# Side-chain requirements of a nanobody against a DinB-like protein

The target was a DinB-like domain-containing protein from Bacteroidota.

Target sequence: MNLVHAPFYQGYVDLVKGDLEEELKHQISEISVLINNIPEEKWNNRYEKGKWSVAQVMQHCIDTERIMAFRALSLARGESAALPGFSENDYAAASEYSRQDKAKMAEEFYHLRKSHLSLFQSMPEKILKKEGEADGHAISISSLWYIIAGHWKHHQKVLKERYF

Starting nanobody, numbered sequentially rather than by an antibody scheme: EVQLLESGGGEVQPGGSLRLSCAASGFTFSSYDMHWYRQAPGKQREWVSTINDKGKIYYAESVKGRFTISRDNAKNTLYLQMSSLRAEDTAVYYCARPDDDFFEILVWGQGTLVTVKP

Backbone model:
């Protein structure tokens, strides 16, 4: 499938090697287990001054998935206006007070991804090929789903390599 | 400290040309993808062009054929050669690089204003 996205997403997209639907399904249990298995004493760790905590990274992944899926929905429903970007740093800062419980975050992710998998499955190839504009970049609906999957894979790797 | 400092903006007639520069310091410039973005009055920031750390180049459709991105890794400098400028190219132009961990999070310069007279 020909993918349309900003160049900086390529690193995420490339991490999805197999079938996209199977990856989105597999991540339901994989990521839920990951979150639940993060030790409590590491939940607020930062590997370096100025870096986000583990909790902030996880919340960022959930926020990003919500936004990418909203973009996918919007384009699938015929939205013609350019979709806005968001400030990742502002979102991470604003969410710090509300998302300190690992178990609740894992539960949120589980339900979020189940809903998004249903949305993805509702989209035939003709719809997945549709393009729009988000955050100043041309983007296809197919790319949004690849970015969701690859973004999670990337940050699992970052956690393992730099935080643990 | 990471710093990105744009220069070369100014006023220009339609059809004219400008060359923007972005002086980078505080990081290993050659190891990072580098981007140009712009923000017109009352609009959101819009991607213009990217040159990756291997030299591969990408352009937004609206500027393709008119703008040329380049980098000089020896001088830690990113460039944008703009030609055939139009009124809709009027914007503050920013250079940016990716964050170390999050490819979609960008470190921004301060911007340089380009005004294409009506």
């Amino acid at each position: 499938m020909n993918l349309v996205h900003a160049p900086f997403y390529q690193g995420y997209v490339d991490l999805v090697k197999g079938d996209l639907e199977e990856e989105l399904k597999h991540q339901i249990s994989e990521i839920s287990v990951l979150i639940n298995n993060i030790p409590e004493e590491k939940w607020n760790n930062r590997y370096e001054k100025g870096k986000w905590s583990v909790a902030q990274v996880m919340q960022h992944c959930i926020d990003t998935e919500r936004i990418m899926a909203f973009r996918a929905l919007s384009l699938a429903r015929g939205e013609s206006a350019a979709l806005p970007g968001f400030s990742e740093n502002d979102y991470a800062a604003a969410s710090e007070y509300s998302r300190q419980d690992k178990a609740k975050m894992a539960e949120e992710f589980y339900h979020l991804r189940k809903s998004h998998l249903s949305l993805f499955q509702s989209m035939p190839e003709k719809i997945l090929k549709k393009e729009g504009e988000a955050d100043g970049h041309a983007i296809s609906i197919s790319s949004l789903w690849y970015i969701i999957a690859g973004h999670w894979k990337h940050h699992q790797k970052v956690l393992k390599e730099r935080y643990f | 400290e990471v710093q990105l400092l744009e220069s070369g903006g100014g006023e220009v007639q339609p059809g004219g040309s400008l060359r923007l520069s972005c002086a980078a310091s505080g990081f290993t410039f050659s190891s990072y993808d580098m981007h140009w973005y712009r923000q017109a009055p009352g609009k959101q920031r819009e991607w213009v062009s990217t040159i990756n750390d291997k030299g591969k180049i990408y352009y937004a459709e609206s500027v393709k054929g008119r703008f040329t991105i380049s980098r000089d890794n020896a001088k830690n400098t990113l460039y944008l050669q703009m030609s055939s400028l139009r009124a809709e190219d009027t914007a503050v132009y920013y250079c940016a690089r990716p964050d170390d961990d999050f490819f979609e999070i960008l470190v921004w310069g301060q911007g340089t204003l380009v005004t294409v007279k009506p």

All structures were computed rather than measured, and every effect on binding is likewise a prediction.

## The centre of the CDR3 loop

Grafting F103W onto the starting design improved its predicted grip on the target. The binder's Phe103, in CDR3, had rested against target residues Gly11, Tyr12 and His154, with a backbone hydrogen bond to Tyr12. Tryptophan kept the same partners, so the contacts alone did not explain the gain, although its broader ring may have covered the patch more fully. This design became the running best.

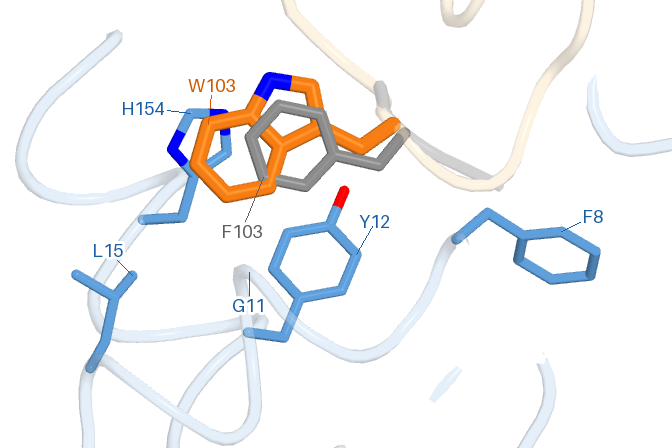
The F103W swap, with the old side chain in gray, the new one in orange and target residues, including Gly11, Tyr12 and His154, in blue. These views use one predicted model apiece and draw its polar contacts as dashes; the text follows the consensus of the predictions, so the two can differ.

For W103N, predicted binding was far lower. The nanobody could no longer be placed reliably on the target, which left no new contacts to inspect. Small, polar asparagine presumably could not replace the flat surface that an aromatic ring had laid against the target's Gly11, Tyr12 and His154. Trp103 was retained.

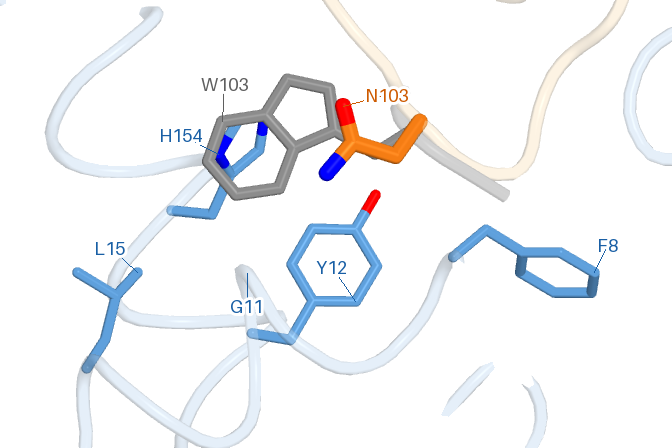
W103N beside target residues Phe8, Gly11, Tyr12, Leu15 and His154.

The expected effect of E104R on affinity was severely detrimental. The binder's Glu104 had formed hydrogen bonds with the target's Tyr12, His60 and His151 while lying against Phe8, Tyr9 and Tyr12. With arginine, no dependable complex emerged. A carboxylate accepts hydrogen bonds, whereas the longer, positive arginine donates them, and this probably made it a poor match for the site. Glu104 stayed.

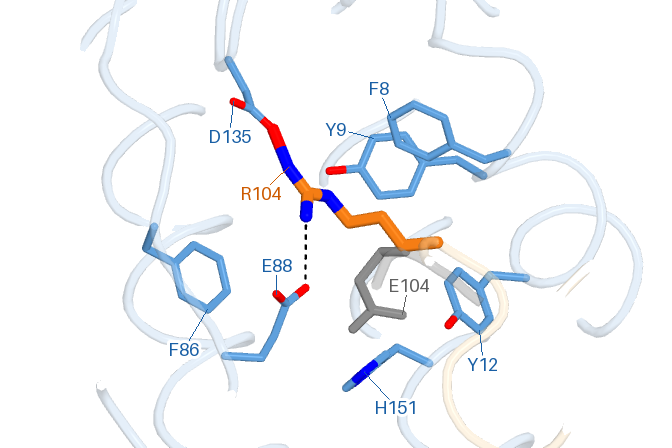
E104R among target residues including Phe8, Tyr12, Glu88 and His151.

F102T was predicted to be favorable for binding. The binder's Phe102 had touched the target's Trp52, Val57, His60 and His155, of which threonine kept only the histidines. Nearby, the binder's Asp100 gained a backbone hydrogen bond to target Arg162, while its Glu104 lost the hydrogen bond to target His60 and came against target Glu88. The smaller residue may have let the loop settle better, outweighing the lost packing. The swap joined F103W in the running best.

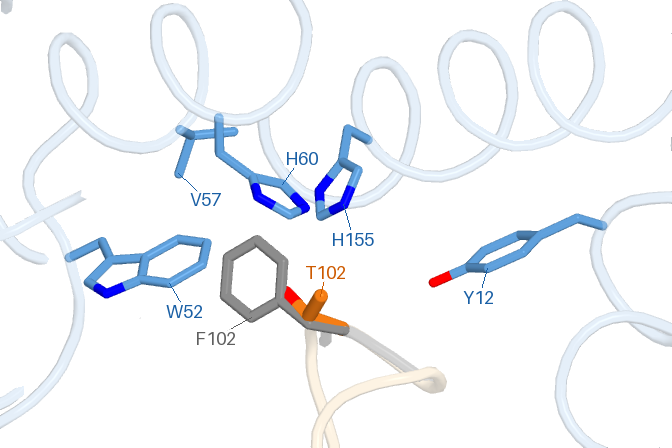
F102T with the target's Trp52, Val57, His60 and His155.

## The surface at target Trp52 and Glu88

With I105F on the binder, computed affinity decreased sharply relative to the running best. Phenylalanine lay against the target's Trp52 and Glu88, just as Ile105 had, but the neighbouring binder residue Glu104 lost its contact with Glu88. So modest a difference hardly explained the size of the drop, though the rigid ring may have fitted awkwardly. The swap was set aside.

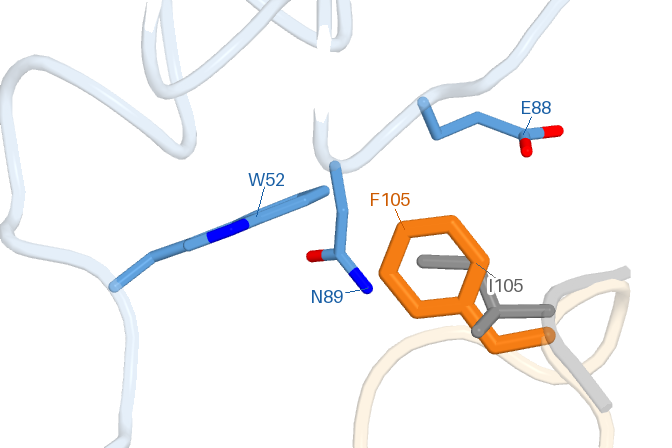
I105F next to target residues Trp52, Glu88 and Asn89.

I105T amounted to a predicted setback. Threonine formed a hydrogen bond with the target's Glu88 but gave up isoleucine's packing against both that residue and Trp52. Further along the loop, the binder's Asp101 lost contact with target Val158. The new polar bond apparently did not repay the loss of nonpolar surface, and isoleucine was kept.

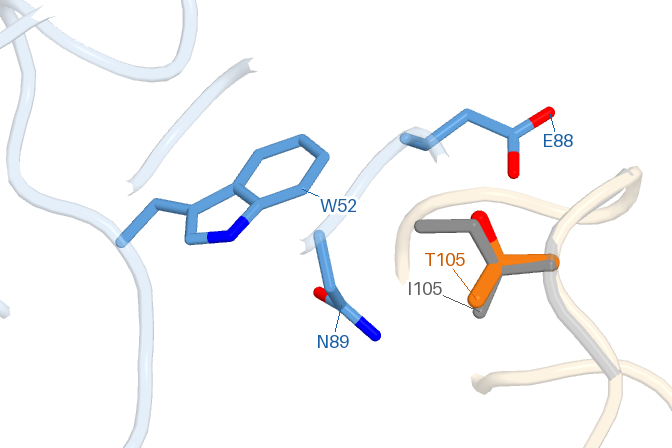
I105T with Trp52, Glu88 and Asn89 of the target.

Introducing I105V into the running best loosened its modelled grip. Valine, which branches like isoleucine but is a carbon shorter, still met the target's Glu88 and no longer reached Trp52. The binder's Thr102 touched Trp52 instead, evidently without making up the difference. This suggested that the reach of Ile105 mattered as well as its nonpolar character, and it remained in place.

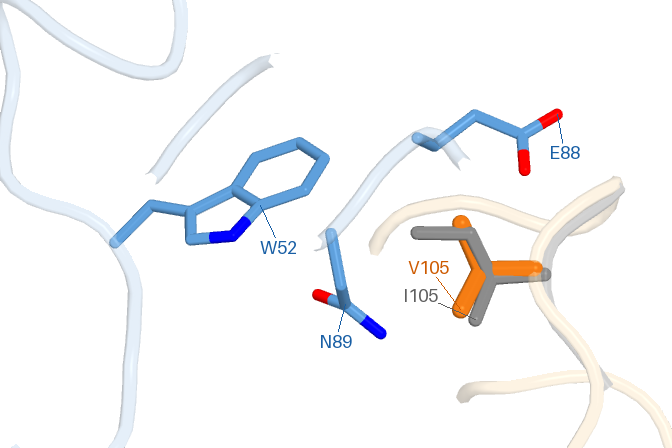
I105V alongside the target's Trp52, Glu88 and Asn89.

## The loop along target Arg162 and the histidines

For D101G, binding was predicted to be much lower. The binder's Asp101 had made a salt bridge to target Arg162, a hydrogen bond to Tyr47 and a backbone hydrogen bond to His154, while resting on Tyr47 and Val158. The glycine design had no well-defined bound arrangement. Both the missing carboxylate and the added backbone flexibility could have contributed, and this swap did not separate them. Asp101 was retained.

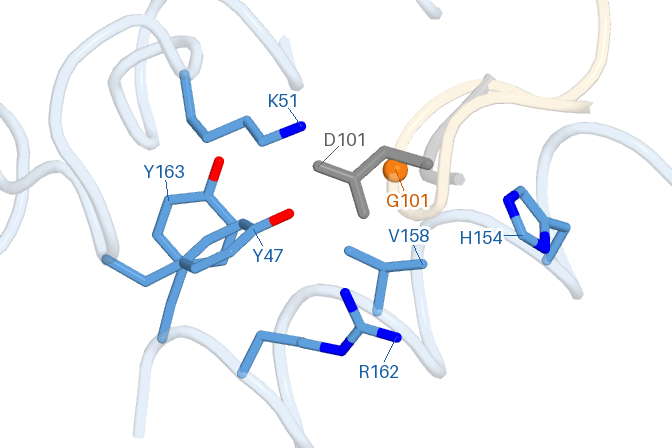
D101G amid target residues including Tyr47, His154, Val158 and Arg162.

The effect of T102Y on computed affinity was detrimental. Tyrosine kept threonine's contacts with the target's His60 and His155 and added Trp52. Its neighbours, however, reverted to the pattern seen with Phe102: binder Asp100 lost its backbone hydrogen bond to target Arg162, and binder Glu104 left target Glu88 and bonded again to His60. An aromatic ring here seemed to seat the loop less favorably, and Thr102 stayed.

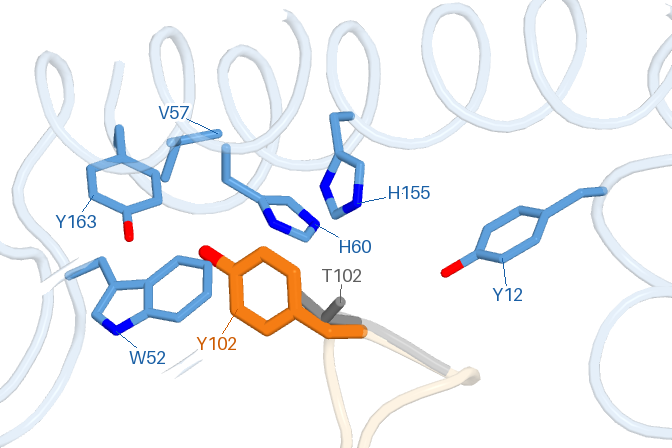
T102Y near the target's Trp52, Val57, His60 and His155.

E104Y was strongly unfavorable for predicted binding. In the running best, the binder's Glu104 made hydrogen bonds to the target's Tyr12 and His151, although it also sat close to the like charge of Glu88. Tyrosine removed that potential repulsion, yet gave no credible model of the complex. The bulky, neutral ring probably could neither fit the space nor reproduce the carboxylate's bonds, so glutamate was kept.

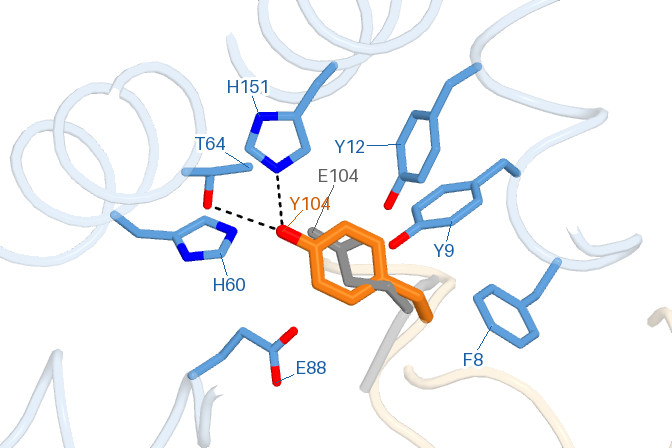
E104Y surrounded by target residues including Tyr12, His60, Glu88 and His151.

In the T102L design, expected affinity decreased relative to the running best. Leucine stayed against the target's His60 but exchanged His155 for Trp52. The binder's Asp101 also lost touch with target Val158, and its Glu104 lost both the contact with target Glu88 and the hydrogen bond to His151. A larger side chain thus appeared to disturb its neighbours even without a ring. The swap was not carried forward.

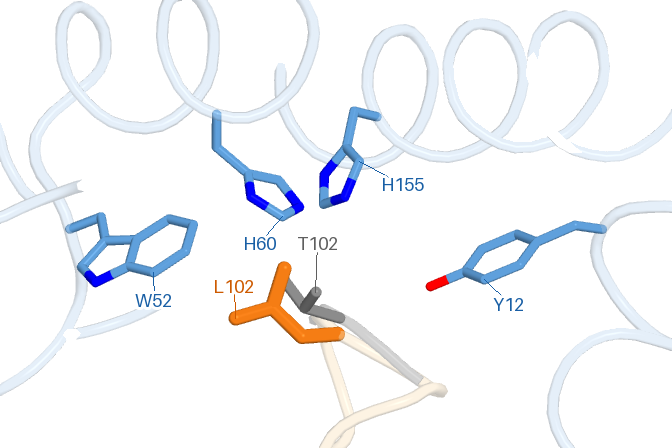
T102L with target residues Tyr12, Trp52, His60 and His155.

## The helix bearing target Phe8 and Tyr12

W103F came out as a neutral change in the predictions. Phenylalanine preserved the contacts with the target's Gly11, Tyr12 and His154, including the backbone hydrogen bond to Tyr12, and also reached Phe8. The advantage that tryptophan had shown beside the binder's Phe102 was therefore not evident beside Thr102, suggesting that the choice of ring depended on the rest of the loop. The running best kept Trp103.

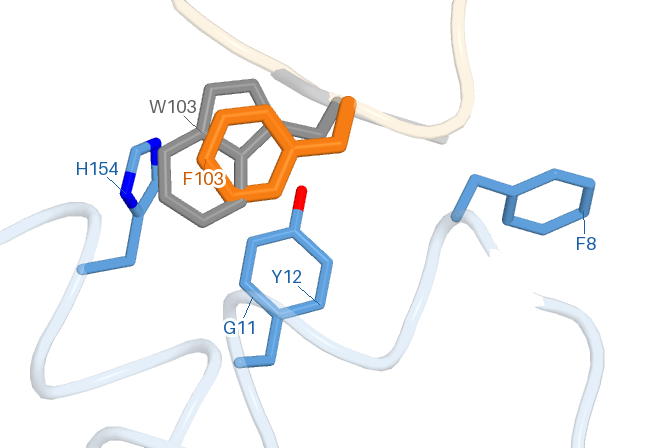
W103F beside the target's Phe8, Gly11, Tyr12 and His154.

Adding L106F to the running best tightened its predicted hold on the target. The binder's Leu106 had made no consistent contact across the interface, whereas phenylalanine settled against the target's Phe8. The other contacts were unchanged, so the gain plausibly came from ring-to-ring packing added at no cost to the rest of CDR3. The running best now carried F102T/F103W/L106F.

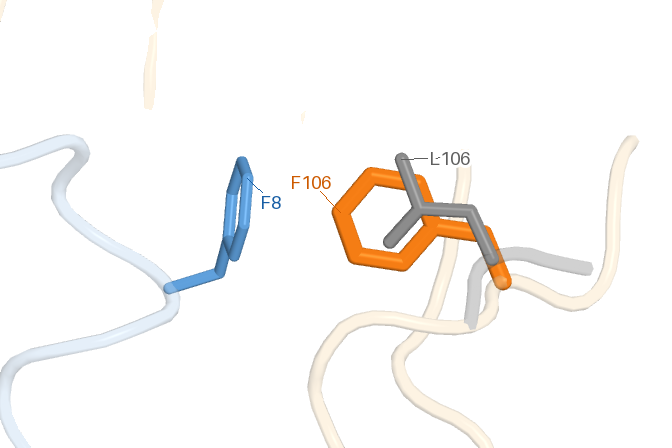
L106F and the target's Phe8.

## The region around target Trp52, His60 and Asn89

For I105Y, modelled binding was far lower. Tyrosine lay against the target's Asn89 and formed a hydrogen bond with it, but abandoned isoleucine's partners, Trp52 and Glu88. Together with the phenylalanine design, this implied that binder position 105 accommodated aromatic rings poorly, even though position 106 next door had benefited from one. Ile105 was retained.

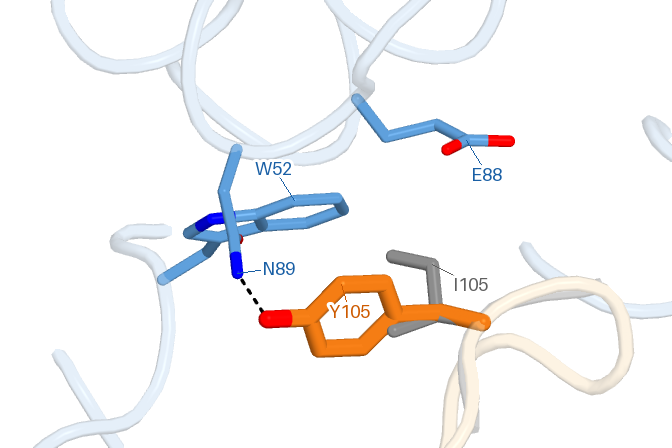
I105Y near target residues Trp52, Glu88 and Asn89.

The predicted effect of I105L on affinity was highly detrimental. Where isoleucine had packed against the target's Trp52 and Glu88, leucine left the nanobody's placement uncertain, so no contacts could explain the result. Because the two residues are isomers, shape was a likelier cause than size or hydrophobicity. Isoleucine branches next to the backbone and may have helped to hold the loop's conformation. The running best was unchanged.

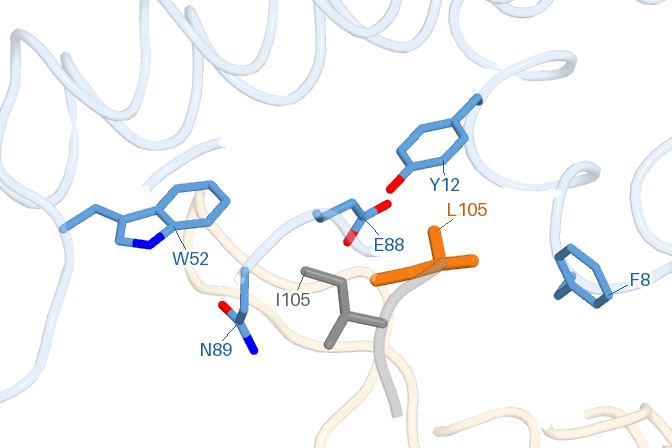
I105L with the target's Phe8, Tyr12, Trp52, Glu88 and Asn89.

E104P was computed to be very unfavorable for binding, and the design yielded no trustworthy bound structure. Proline could not supply the hydrogen bonds that the binder's Glu104 had made to the target's Tyr12 and His151, and its ring would also have restricted the backbone. The similar outcomes with arginine, tyrosine and proline pointed to the loss of glutamate as a shared cause. Glu104 again stayed.

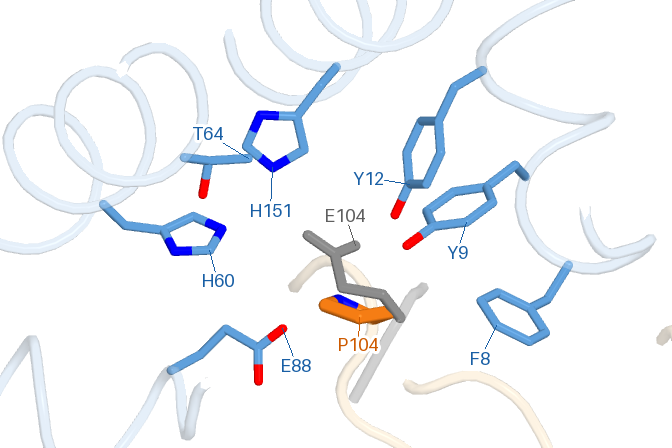
E104P among target residues including Phe8, Tyr12, His60 and His151.

With T102Q on the binder, predicted affinity fell below that of the running best. Glutamine kept the contact with the target's His155 but traded His60 for Trp52, while the binder's Glu104 regained its hydrogen bond to His60. Polarity alone therefore did not seem to account for threonine's advantage. Every alternative tried at position 102 was larger, reached Trp52 and fared worse, and Thr102 was kept.

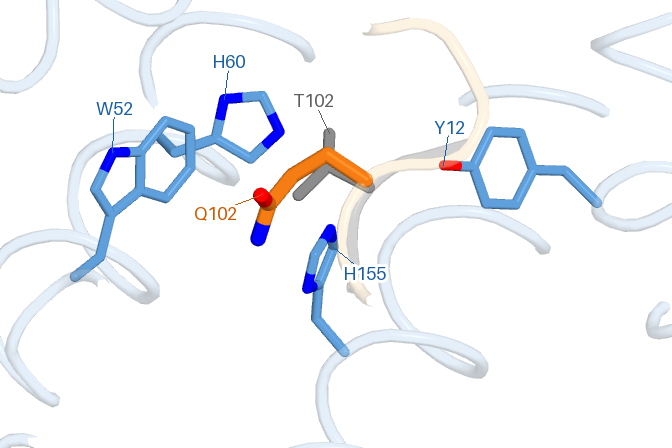
T102Q alongside target residues Tyr12, Trp52, His60 and His155.

I105R represented a setback for expected binding. Arginine preserved the packing against the target's Trp52 and Glu88 and added a hydrogen bond to Asn89. However, binder Thr102 lost contact with target His60, and binder Glu104 with target Glu88. The flexible chain may have been easier to accommodate than a ring, but a positive charge near Glu88 brought no net benefit. Isoleucine remained.

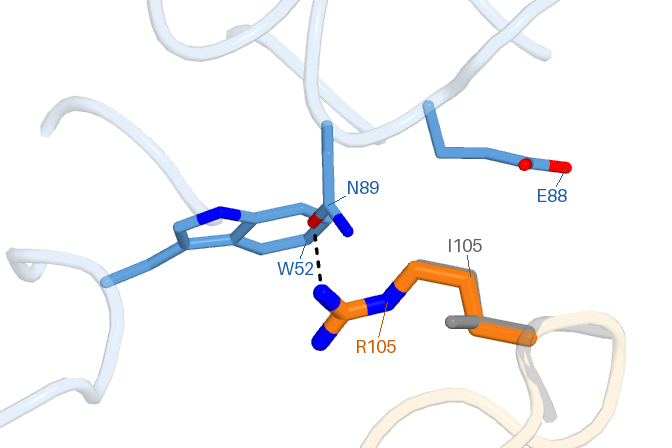
I105R next to the target's Trp52, Glu88 and Asn89.

## The interface as a whole

The best design overall carried F102T/F103W/L106F. It was predicted to bind far better than the starting nanobody, and its interface was modelled with confidence.

Final sequence: EVQLLESGGGEVQPGGSLRLSCAASGFTFSSYDMHWYRQAPGKQREWVSTINDKGKIYYAESVKGRFTISRDNAKNTLYLQMSSLRAEDTAVYYCARPDDDTWEIFVWGQGTLVTVKP

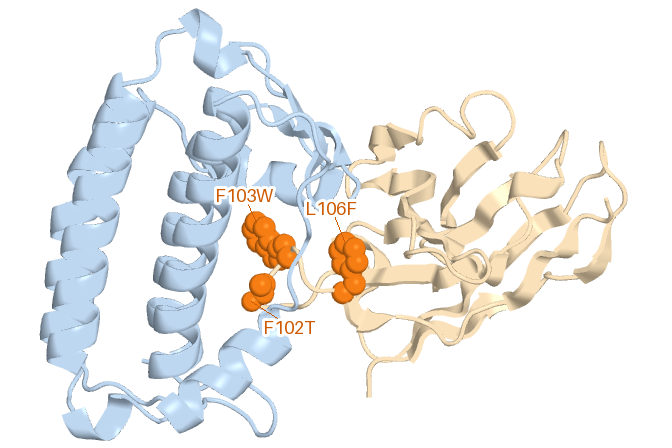
The whole final complex, with the target in pale blue, the binder in pale orange and the side chains of F102T/F103W/L106F as orange spheres.

Binder residues 100 to 106 of CDR3 carried most of the modelled interface. Outside that loop, framework Trp47 and the CDR2 residues Thr50 and Tyr58 rested on the target's Pro7, with Trp47 also meeting His137. Neither these binder residues nor Asp100 were varied, so their preferences remained unknown.

The predictions favored a binder with acidic side chains at positions 101 and 104: aspartate facing the target's Tyr47 and Arg162, and glutamate facing its Tyr12 and His151. They favored aromatic rings at position 103, over target Gly11, Tyr12 and His154, and at position 106, where phenylalanine met target Phe8. Tryptophan and phenylalanine served about equally at 103 once Thr102 was present. The intervening positions did best with side chains branched next to the backbone, a compact threonine at 102 against target His60 and His155, and specifically isoleucine at 105 against target Trp52 and Glu88.

The swaps most strongly disfavored were those that removed either acid, put a small polar residue at 103, or placed leucine or an aromatic ring at 105. Larger residues at 102, and valine, threonine or arginine at 105, carried lesser but clear predicted costs. An added contact appeared worthwhile when it left the loop's existing interactions intact, and was generally a poor exchange when it displaced them.